Designing a nanobody against the SgrR helix-turn-helix domain

The target was the transcriptional regulator SgrR N-terminal HTH domain-containing protein of Vibrio breoganii.

Target sequence: MKPVKLVRFFARLEPYAVHEENAVLLDEVSELLYTTTCYARTLLSDMQKNGWLHWTPKTGRNQRSILKKLYSEADIRRQIAIDFISQKQFEEALEVLQDNQ

Starting nanobody, numbered sequentially along the chain: EVQLVESGGGTVQPGGSLRLSCEVSGTTFSIVAMGWDRQAPGKQRELVATIYRGDYTKYADSVKGRFAISRDKDKNTVYLEMNNLKPEDTAVYYCDVRRFGFATLKRYDSWGQGTQVTVSS

Structure prediction before any mutation:
């Protein structure tokens, strides 16, 4: 997956990952991401592995989870661009900074 | 290339305190988490404490309430304050650093050489 595509998914979740009282169901996450619950779970796992957010999943289907962002969307886009610039991939850096979703 | 410099280990009596520190340098990748693992003789390495960006922290159950992890954002330095130390805390403590390449979506984990903590009467 391209980094900018994963950032677009993160941007949809960011408003709901600010306060600890913003507990969410996986079905609500899938709706916010316009995807299936299976793929929503994959995306949350990837974002947590990347260190972009912390996700405390609960066992059971009707259990709410807490999302805590560890980066803002703007910070993530800036870091992607810095990494592309360091590799002299200037077109890719510009693309991520100009991406409006 | 990445350098982890650990300090603060030593020998203390039960109930004593120690402060570990680890300074990280020599990396262009973003540091997304810093922490401490430990390994006692004959035991598997275990996670002790982790601090994430935004100062979110996690602890092993065996150290909750006794240990406190913190960091200095300006120096890429992580600290572990260990209070009310017990003989069971005797181990080699390793600084760990999790780095992330945002352009590649790859994670890079690194560990220090370790510092000995001994709790004995």
């Amino acid at each position: 997956m391209k980094p900018v595509k994963l950032v677009r998914f993160f941007a949809r979740l960011e408003p709901y990952a600010v306060h600890e009282e913003n507990a969410v169901l996986l079905d609500e996450v899938s709706e916010l991401l316009y995807t299936t619950t299976c793929y929503a779970r994959t995306l949350l796992s990837d974002m947590q592995k990347n260190g972009w957010l912390h996700w405390t999943p609960k066992t059971g289907r009707n259990q709410r989870s807490i999302l805590k962002k560890l980066y803002s969307e703007a910070d993530i886009r800036r870091q992607i661009a810095i990494d592309f610039i360091s590799q002299k991939q200037f077109e890719e850096a510009l693309e991520v900074l100009q991406d409006n979703q | 290339e990445v350098q982890l410099v650990e300090s603060g280990g030593g020998t203390v009596q039960p109930g004593g305190s120690l402060r570990l520190s680890c300074e990280v340098s020599g990396t262009t990748f973003s540091i997304v988490a810093m922490g401490w693992d430990r390994q006692a003789p004959g035991k598997q390495r275990e996670l002790v404490a982790t601090i994430y960006r935004g100062d979110y922290t996690k602890y092993a159950d065996s150290v909750k309430g006794r240990f406190a992890i913190s960091r200095d954002k300006d120096k890429n330095t992580v600290y572990l304050e260990m209070n009310n130390l017990k003989p069971e805390d005797t181990a080699v403590y390793y600084c760990d650093v999790r780095r992330f390449g945002f352009a590649t979506l790859k994670r890079y984990d690194s560990w220090g050489q370790g510092t000995q903590v001994t709790v004995s009467s």

Every structure and binding effect described here was predicted by computation, not measured.

The first design put leucine in place of the nanobody's Phe100, in CDR3, and was less likely to bind, by the model. Phenylalanine had rested against the target's Asn50 and Trp52. The leucine variant could not be placed reliably, leaving the cause unclear, and the starting sequence remained the baseline.

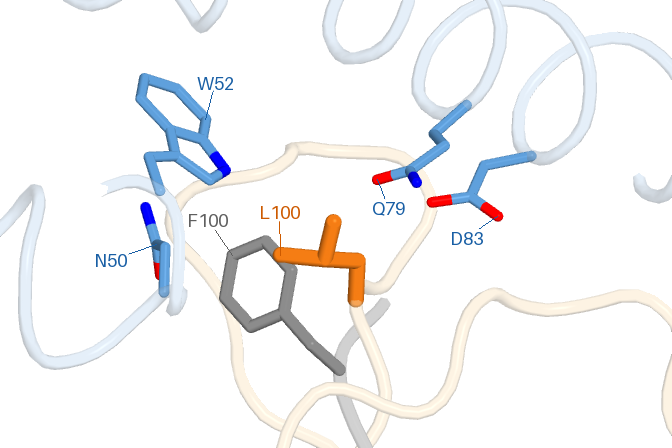
Leucine (new, orange) in place of Phe100 (old, gray), with target Asn50, Trp52, Gln79 and Asp83 (blue). These views use one predicted model apiece and draw its polar contacts as dashes; the description keeps to bonds found in a majority of the models.

With tyrosine in place of Arg53, in CDR2, the modelled interface improved greatly. Arginine had formed a salt bridge with the target's Asp75 but also lay near its like-charged Arg78. Tyrosine hydrogen-bonded to Asp75 and kept the packing against target Tyr71, probably without that repulsion. This became the baseline.

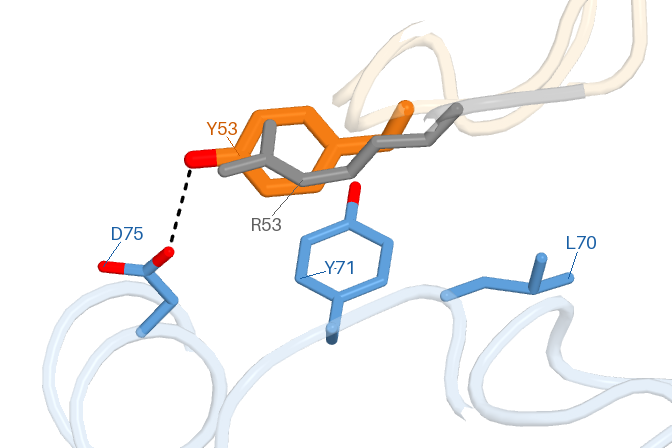
Tyrosine in place of Arg53, with target Leu70, Tyr71 and Asp75.

Isoleucine in place of the nanobody's Tyr52, together with arginine in place of Phe102, was expected to hurt badly. Tyr52 had touched target Leu70, while Phe102 had nestled among target Trp52, Tyr71, Ile76, Gln79, Ile80 and Asp83. No dependable complex emerged. A charge in that largely hydrophobic pocket could be costly, but neither mutation was tested alone, and both were dropped.

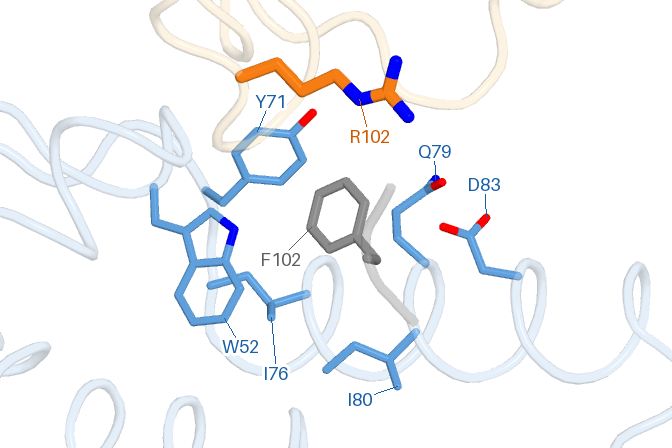
Arginine in place of Phe102, overlaid on the earlier design's pose, with target Trp52, Tyr71, Ile76, Gln79, Ile80 and Asp83.

Leucine in place of Phe100, now alongside Tyr53, made predicted binding much less likely. The baseline's ring still lay against target Asn50 and Trp52, whereas the variant again had no trustworthy placement. Phenylalanine stayed.

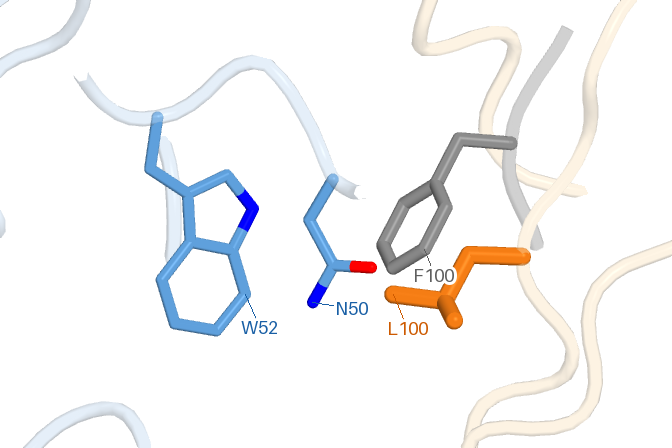
Leucine in place of Phe100, with target Asn50 and Trp52.

Methionine in place of Tyr53 caused a large deterioration in the modelled interface and was discarded. The model found no convincing arrangement. Methionine can pack against a ring such as target Tyr71, but cannot donate a hydrogen bond to Asp75 as both tyrosine and arginine can, which may explain the loss.

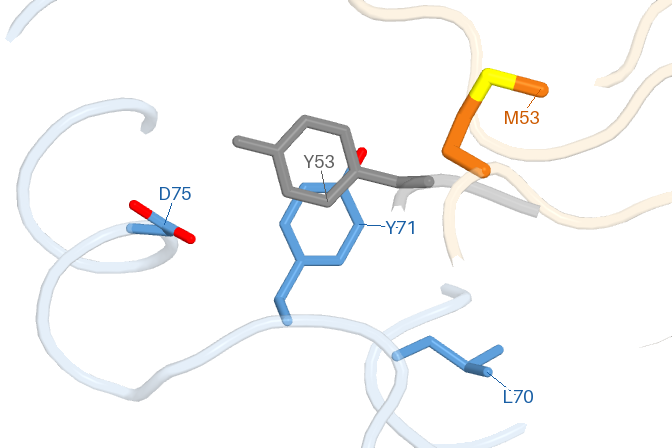
Methionine in place of Tyr53, with target Leu70, Tyr71 and Asp75.

Aspartate in place of Tyr53 was expected to do serious harm, and tyrosine was retained. The binding geometry became uncertain. A short acidic side chain would plausibly offer little surface to target Tyr71 and repel Asp75.

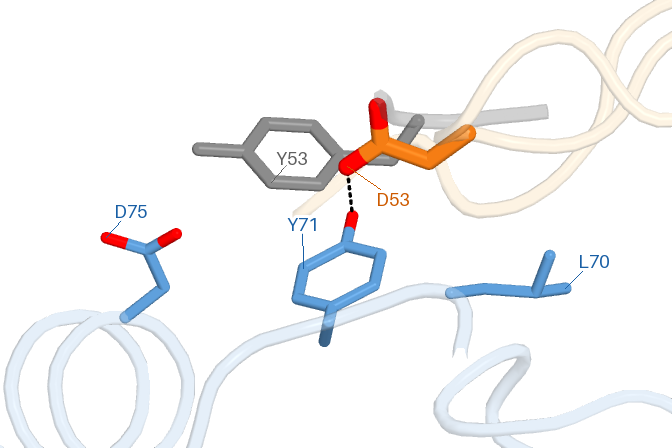
Aspartate in place of Tyr53, with target Leu70, Tyr71 and Asp75.

A design with asparagine in place of Ser30, in CDR1, was far less likely to bind, by the model, and was set aside. Serine had hydrogen-bonded to the target's Gln79. Asparagine can make such bonds too, so size or geometry may have mattered, but there was no reliable structure to check.

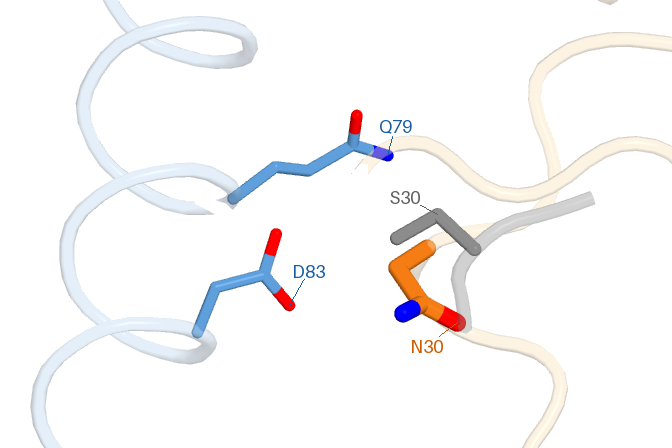
Asparagine in place of Ser30, with target Gln79 and Asp83.

Serine in place of Gly54, in CDR2, was expected to help. Glycine had only grazed the target's Leu70, whereas serine packed against it and the two backbones formed a hydrogen bond. Being less flexible than glycine, serine may have steadied the loop in a shape suited to that pairing. The baseline now carried Tyr53 and Ser54.

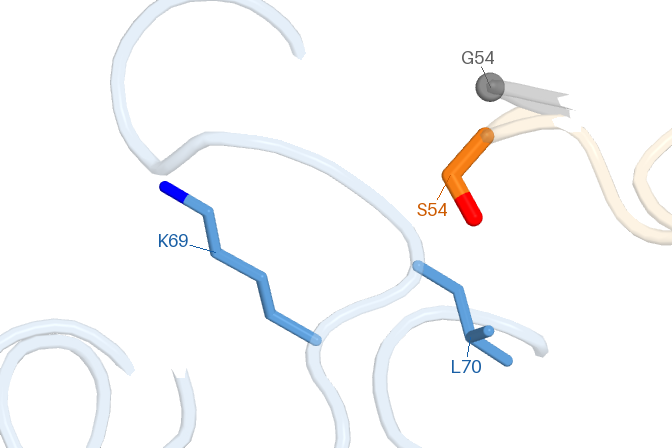
Serine in place of Gly54, with target Lys69 and Leu70.

When histidine was put in place of Leu105, in CDR3, the modelled interface deteriorated sharply. Leucine had covered a hydrophobic patch formed by the target's Pro3, Leu6 and Trp52. A polar ring probably suited that patch poorly, although the variant could not be positioned with confidence. Leucine was kept.

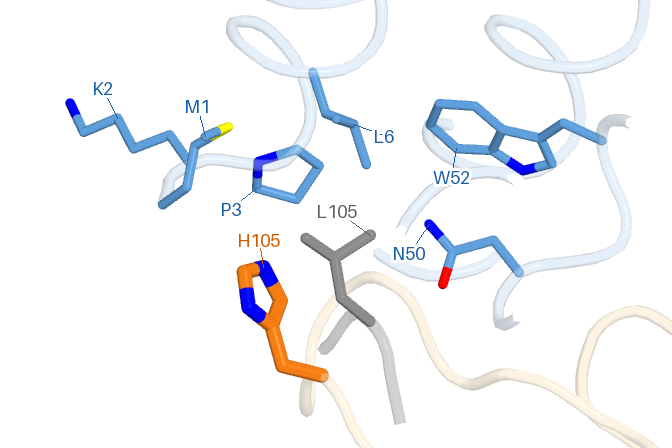
Histidine in place of Leu105, with target Met1, Lys2, Pro3, Leu6, Asn50 and Trp52.

Leucine in place of Phe100, this time with Ser54 present, made the nanobody more likely to bind, by the model. Leucine met the same target residues as phenylalanine, Asn50 and Trp52, but the surrounding contacts shifted. The nanobody's Arg98 moved its hydrogen bond from the backbone of target Gln48 to that of Lys49. Its Arg107 gained a hydrogen bond to Asn50 while approaching the like-charged Lys49, and its Val32 left target Gly51.

Only Ser54 distinguished this design from the previous Leu100 variant. A better-anchored CDR2 may have let CDR3 settle differently, though the contacts did not establish this. Leu100 joined the baseline, a reason to retest a mutation once its background has changed.

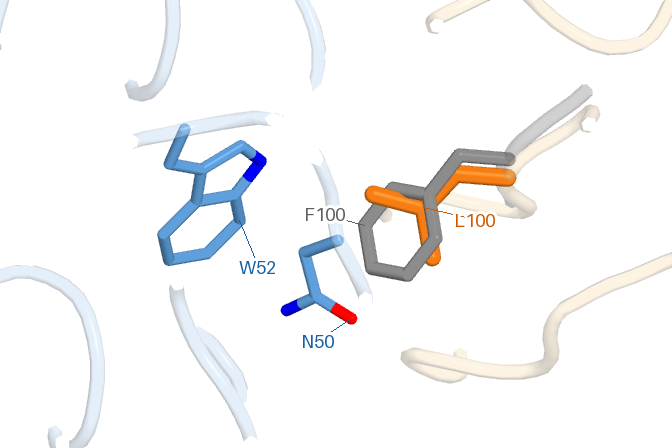
Leucine in place of Phe100, with target Asn50 and Trp52.

Arginine in place of Leu100 was expected to hurt severely and was not kept. Leucine had lain against target Asn50 and Trp52, and the variant yielded no credible complex. Another positive charge near target Lys49, already close to the nanobody's Arg107, was a plausible cause.

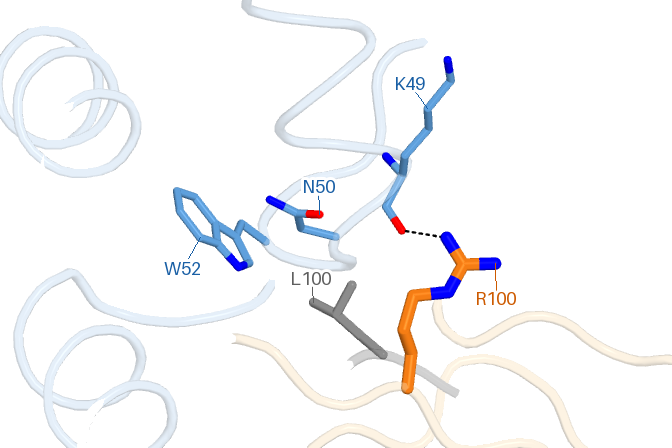
Arginine in place of Leu100, with target Lys49, Asn50 and Trp52.

The next design combined glutamine in place of Lys58 with phenylalanine in place of Gly101, and the modelled interface improved. In CDR2, glutamine preserved the packing and hydrogen bond that lysine had by then made with target His54. In CDR3, glycine had scarcely reached target Asp83, while phenylalanine lay against both Asp83 and Gln87. The nanobody's Ser30 also gained packing against Gln79. The added surface offered one explanation, but the two mutations could not be credited separately. Both entered the baseline.

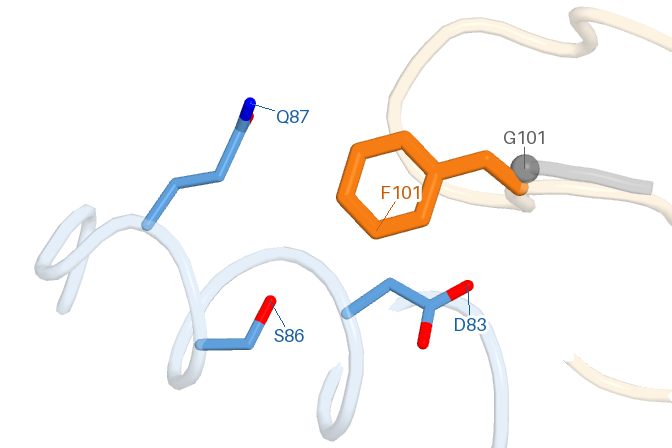
Phenylalanine in place of Gly101, with target Asp83, Ser86 and Gln87.

Leucine in place of Phe101 left predicted binding about the same. It kept contact with target Asp83 and lost Gln87, suggesting that neither the aromatic ring nor its longer reach was essential. The baseline kept phenylalanine.

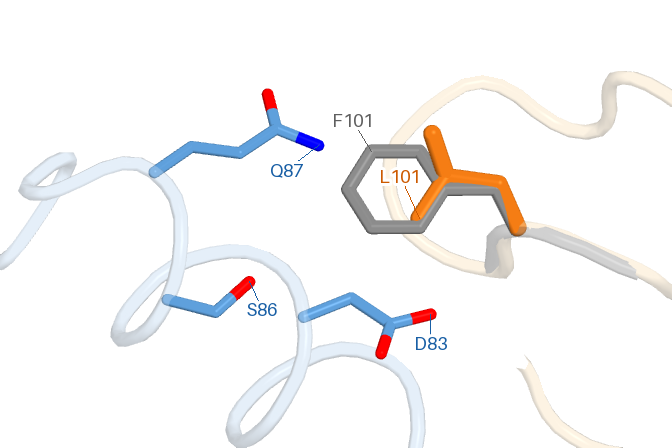
Leucine in place of Phe101, with target Asp83, Ser86 and Gln87.

With leucine in place of Ser30, the nanobody was less likely to bind, by the model. Leucine packed against target Tyr71 and Gln79 but gave up serine's hydrogen bond to Gln79. The nanobody's Val32 lost contact with Tyr71, while its Tyr52 gained target Gly51. Taken with the asparagine result, this suggested a position suited to a small polar side chain, and serine stayed.

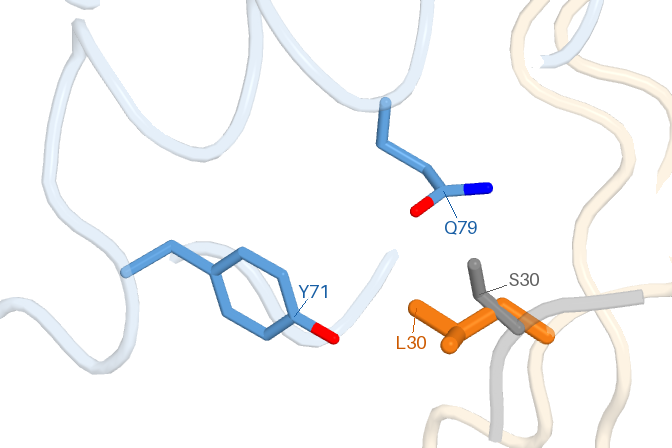
Leucine in place of Ser30, with target Tyr71 and Gln79.

Tyrosine in place of Phe102 degraded the modelled interface greatly. The ring still touched target Trp52, Gln79 and Ile80, and kept its backbone hydrogen bond to Asp83 while also packing there, but it lost Tyr71 and Ile76. The nanobody's Val32 lost Tyr71 too, and Ser30 lost its packing against Gln79. A new salt bridge from its Arg107 to target Asp46 and a contact from its Tyr52 to Gly51 did not compensate. The pocket apparently accommodated even an extra hydroxyl poorly, so phenylalanine remained.

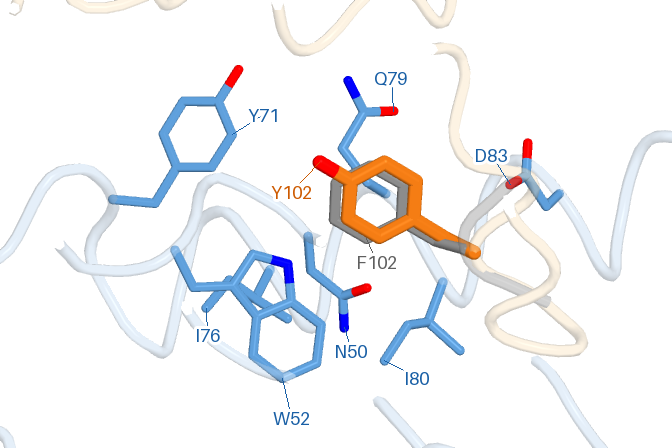
Tyrosine in place of Phe102, with target Asn50, Trp52, Tyr71, Ile76, Gln79, Ile80 and Asp83.

Aspartate in place of the nanobody's Tyr52, paired with isoleucine in place of Arg107, was expected to make little difference. Aspartate still touched target Leu70. Isoleucine kept the packing against target Lys49 and removed the like-charge pairing, but sacrificed the hydrogen bond to Asn50. Ser30 also stopped packing against target Gln79. Gains and losses may have cancelled, and neither mutation was adopted.

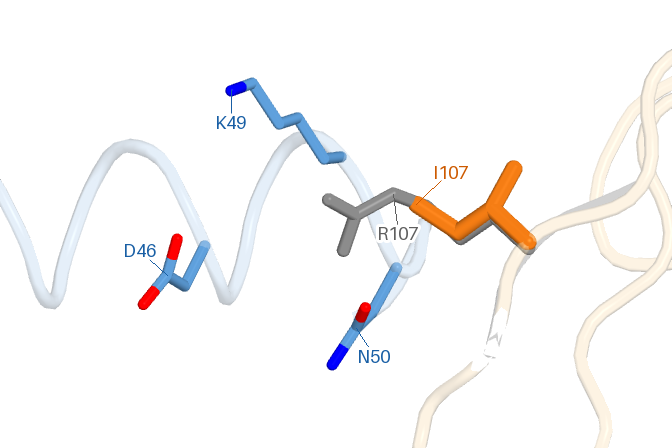
Isoleucine in place of Arg107, with target Asp46, Lys49 and Asn50.

Valine in place of Leu100 left the modelled interface about as good as before. The shorter side chain touched target Asn50 but no longer reached Trp52, so that contact seemed dispensable at this position. The baseline was unchanged.

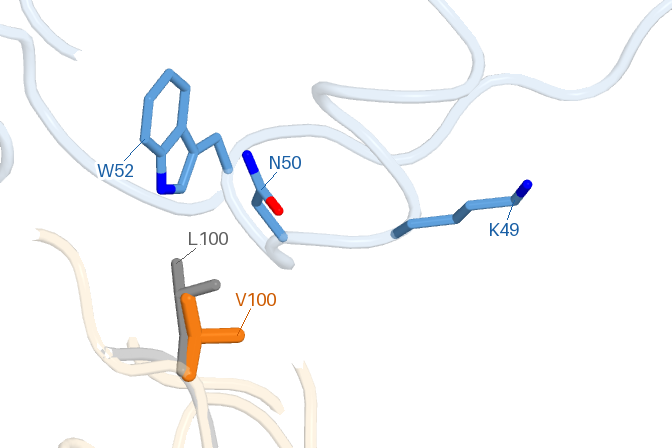
Valine in place of Leu100, with target Lys49, Asn50 and Trp52.

The best design overall carried Tyr53, Ser54, Gln58, Leu100 and Phe101. It had a confidently modelled interface and was predicted to be far more likely to bind than the starting nanobody.

Its sequence: EVQLVESGGGTVQPGGSLRLSCEVSGTTFSIVAMGWDRQAPGKQRELVATIYYSDYTQYADSVKGRFAISRDKDKNTVYLEMNNLKPEDTAVYYCDVRRLFFATLKRYDSWGQGTQVTVSS

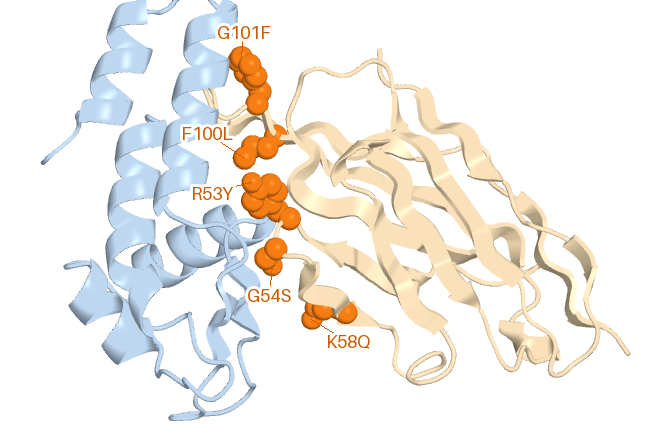
The final complex, with the target pale blue, the nanobody pale orange and side chains differing from the start as orange spheres.

Against this target, the predictions favored a hydrophobic CDR3 core: phenylalanine at nanobody position 102, in the pocket lined by target Trp52, Tyr71, Ile76 and Ile80, and leucine at 105, over Pro3, Leu6 and Trp52. Leucine or valine suited position 100 once Ser54 was present, and phenylalanine or leucine suited 101, beside target Asp83.

Around that core, they favored neutral hydrogen-bonding residues: tyrosine at nanobody position 53 for target Tyr71 and Asp75, serine at 54 for the Leu70 backbone, and serine at 30 for Gln79. Glutamine at 58 maintained contact with target His54, though its own contribution was unresolved. The predictions argued against added polarity at 102 or 105, arginine at 100, methionine or aspartate at 53, and larger side chains at 30.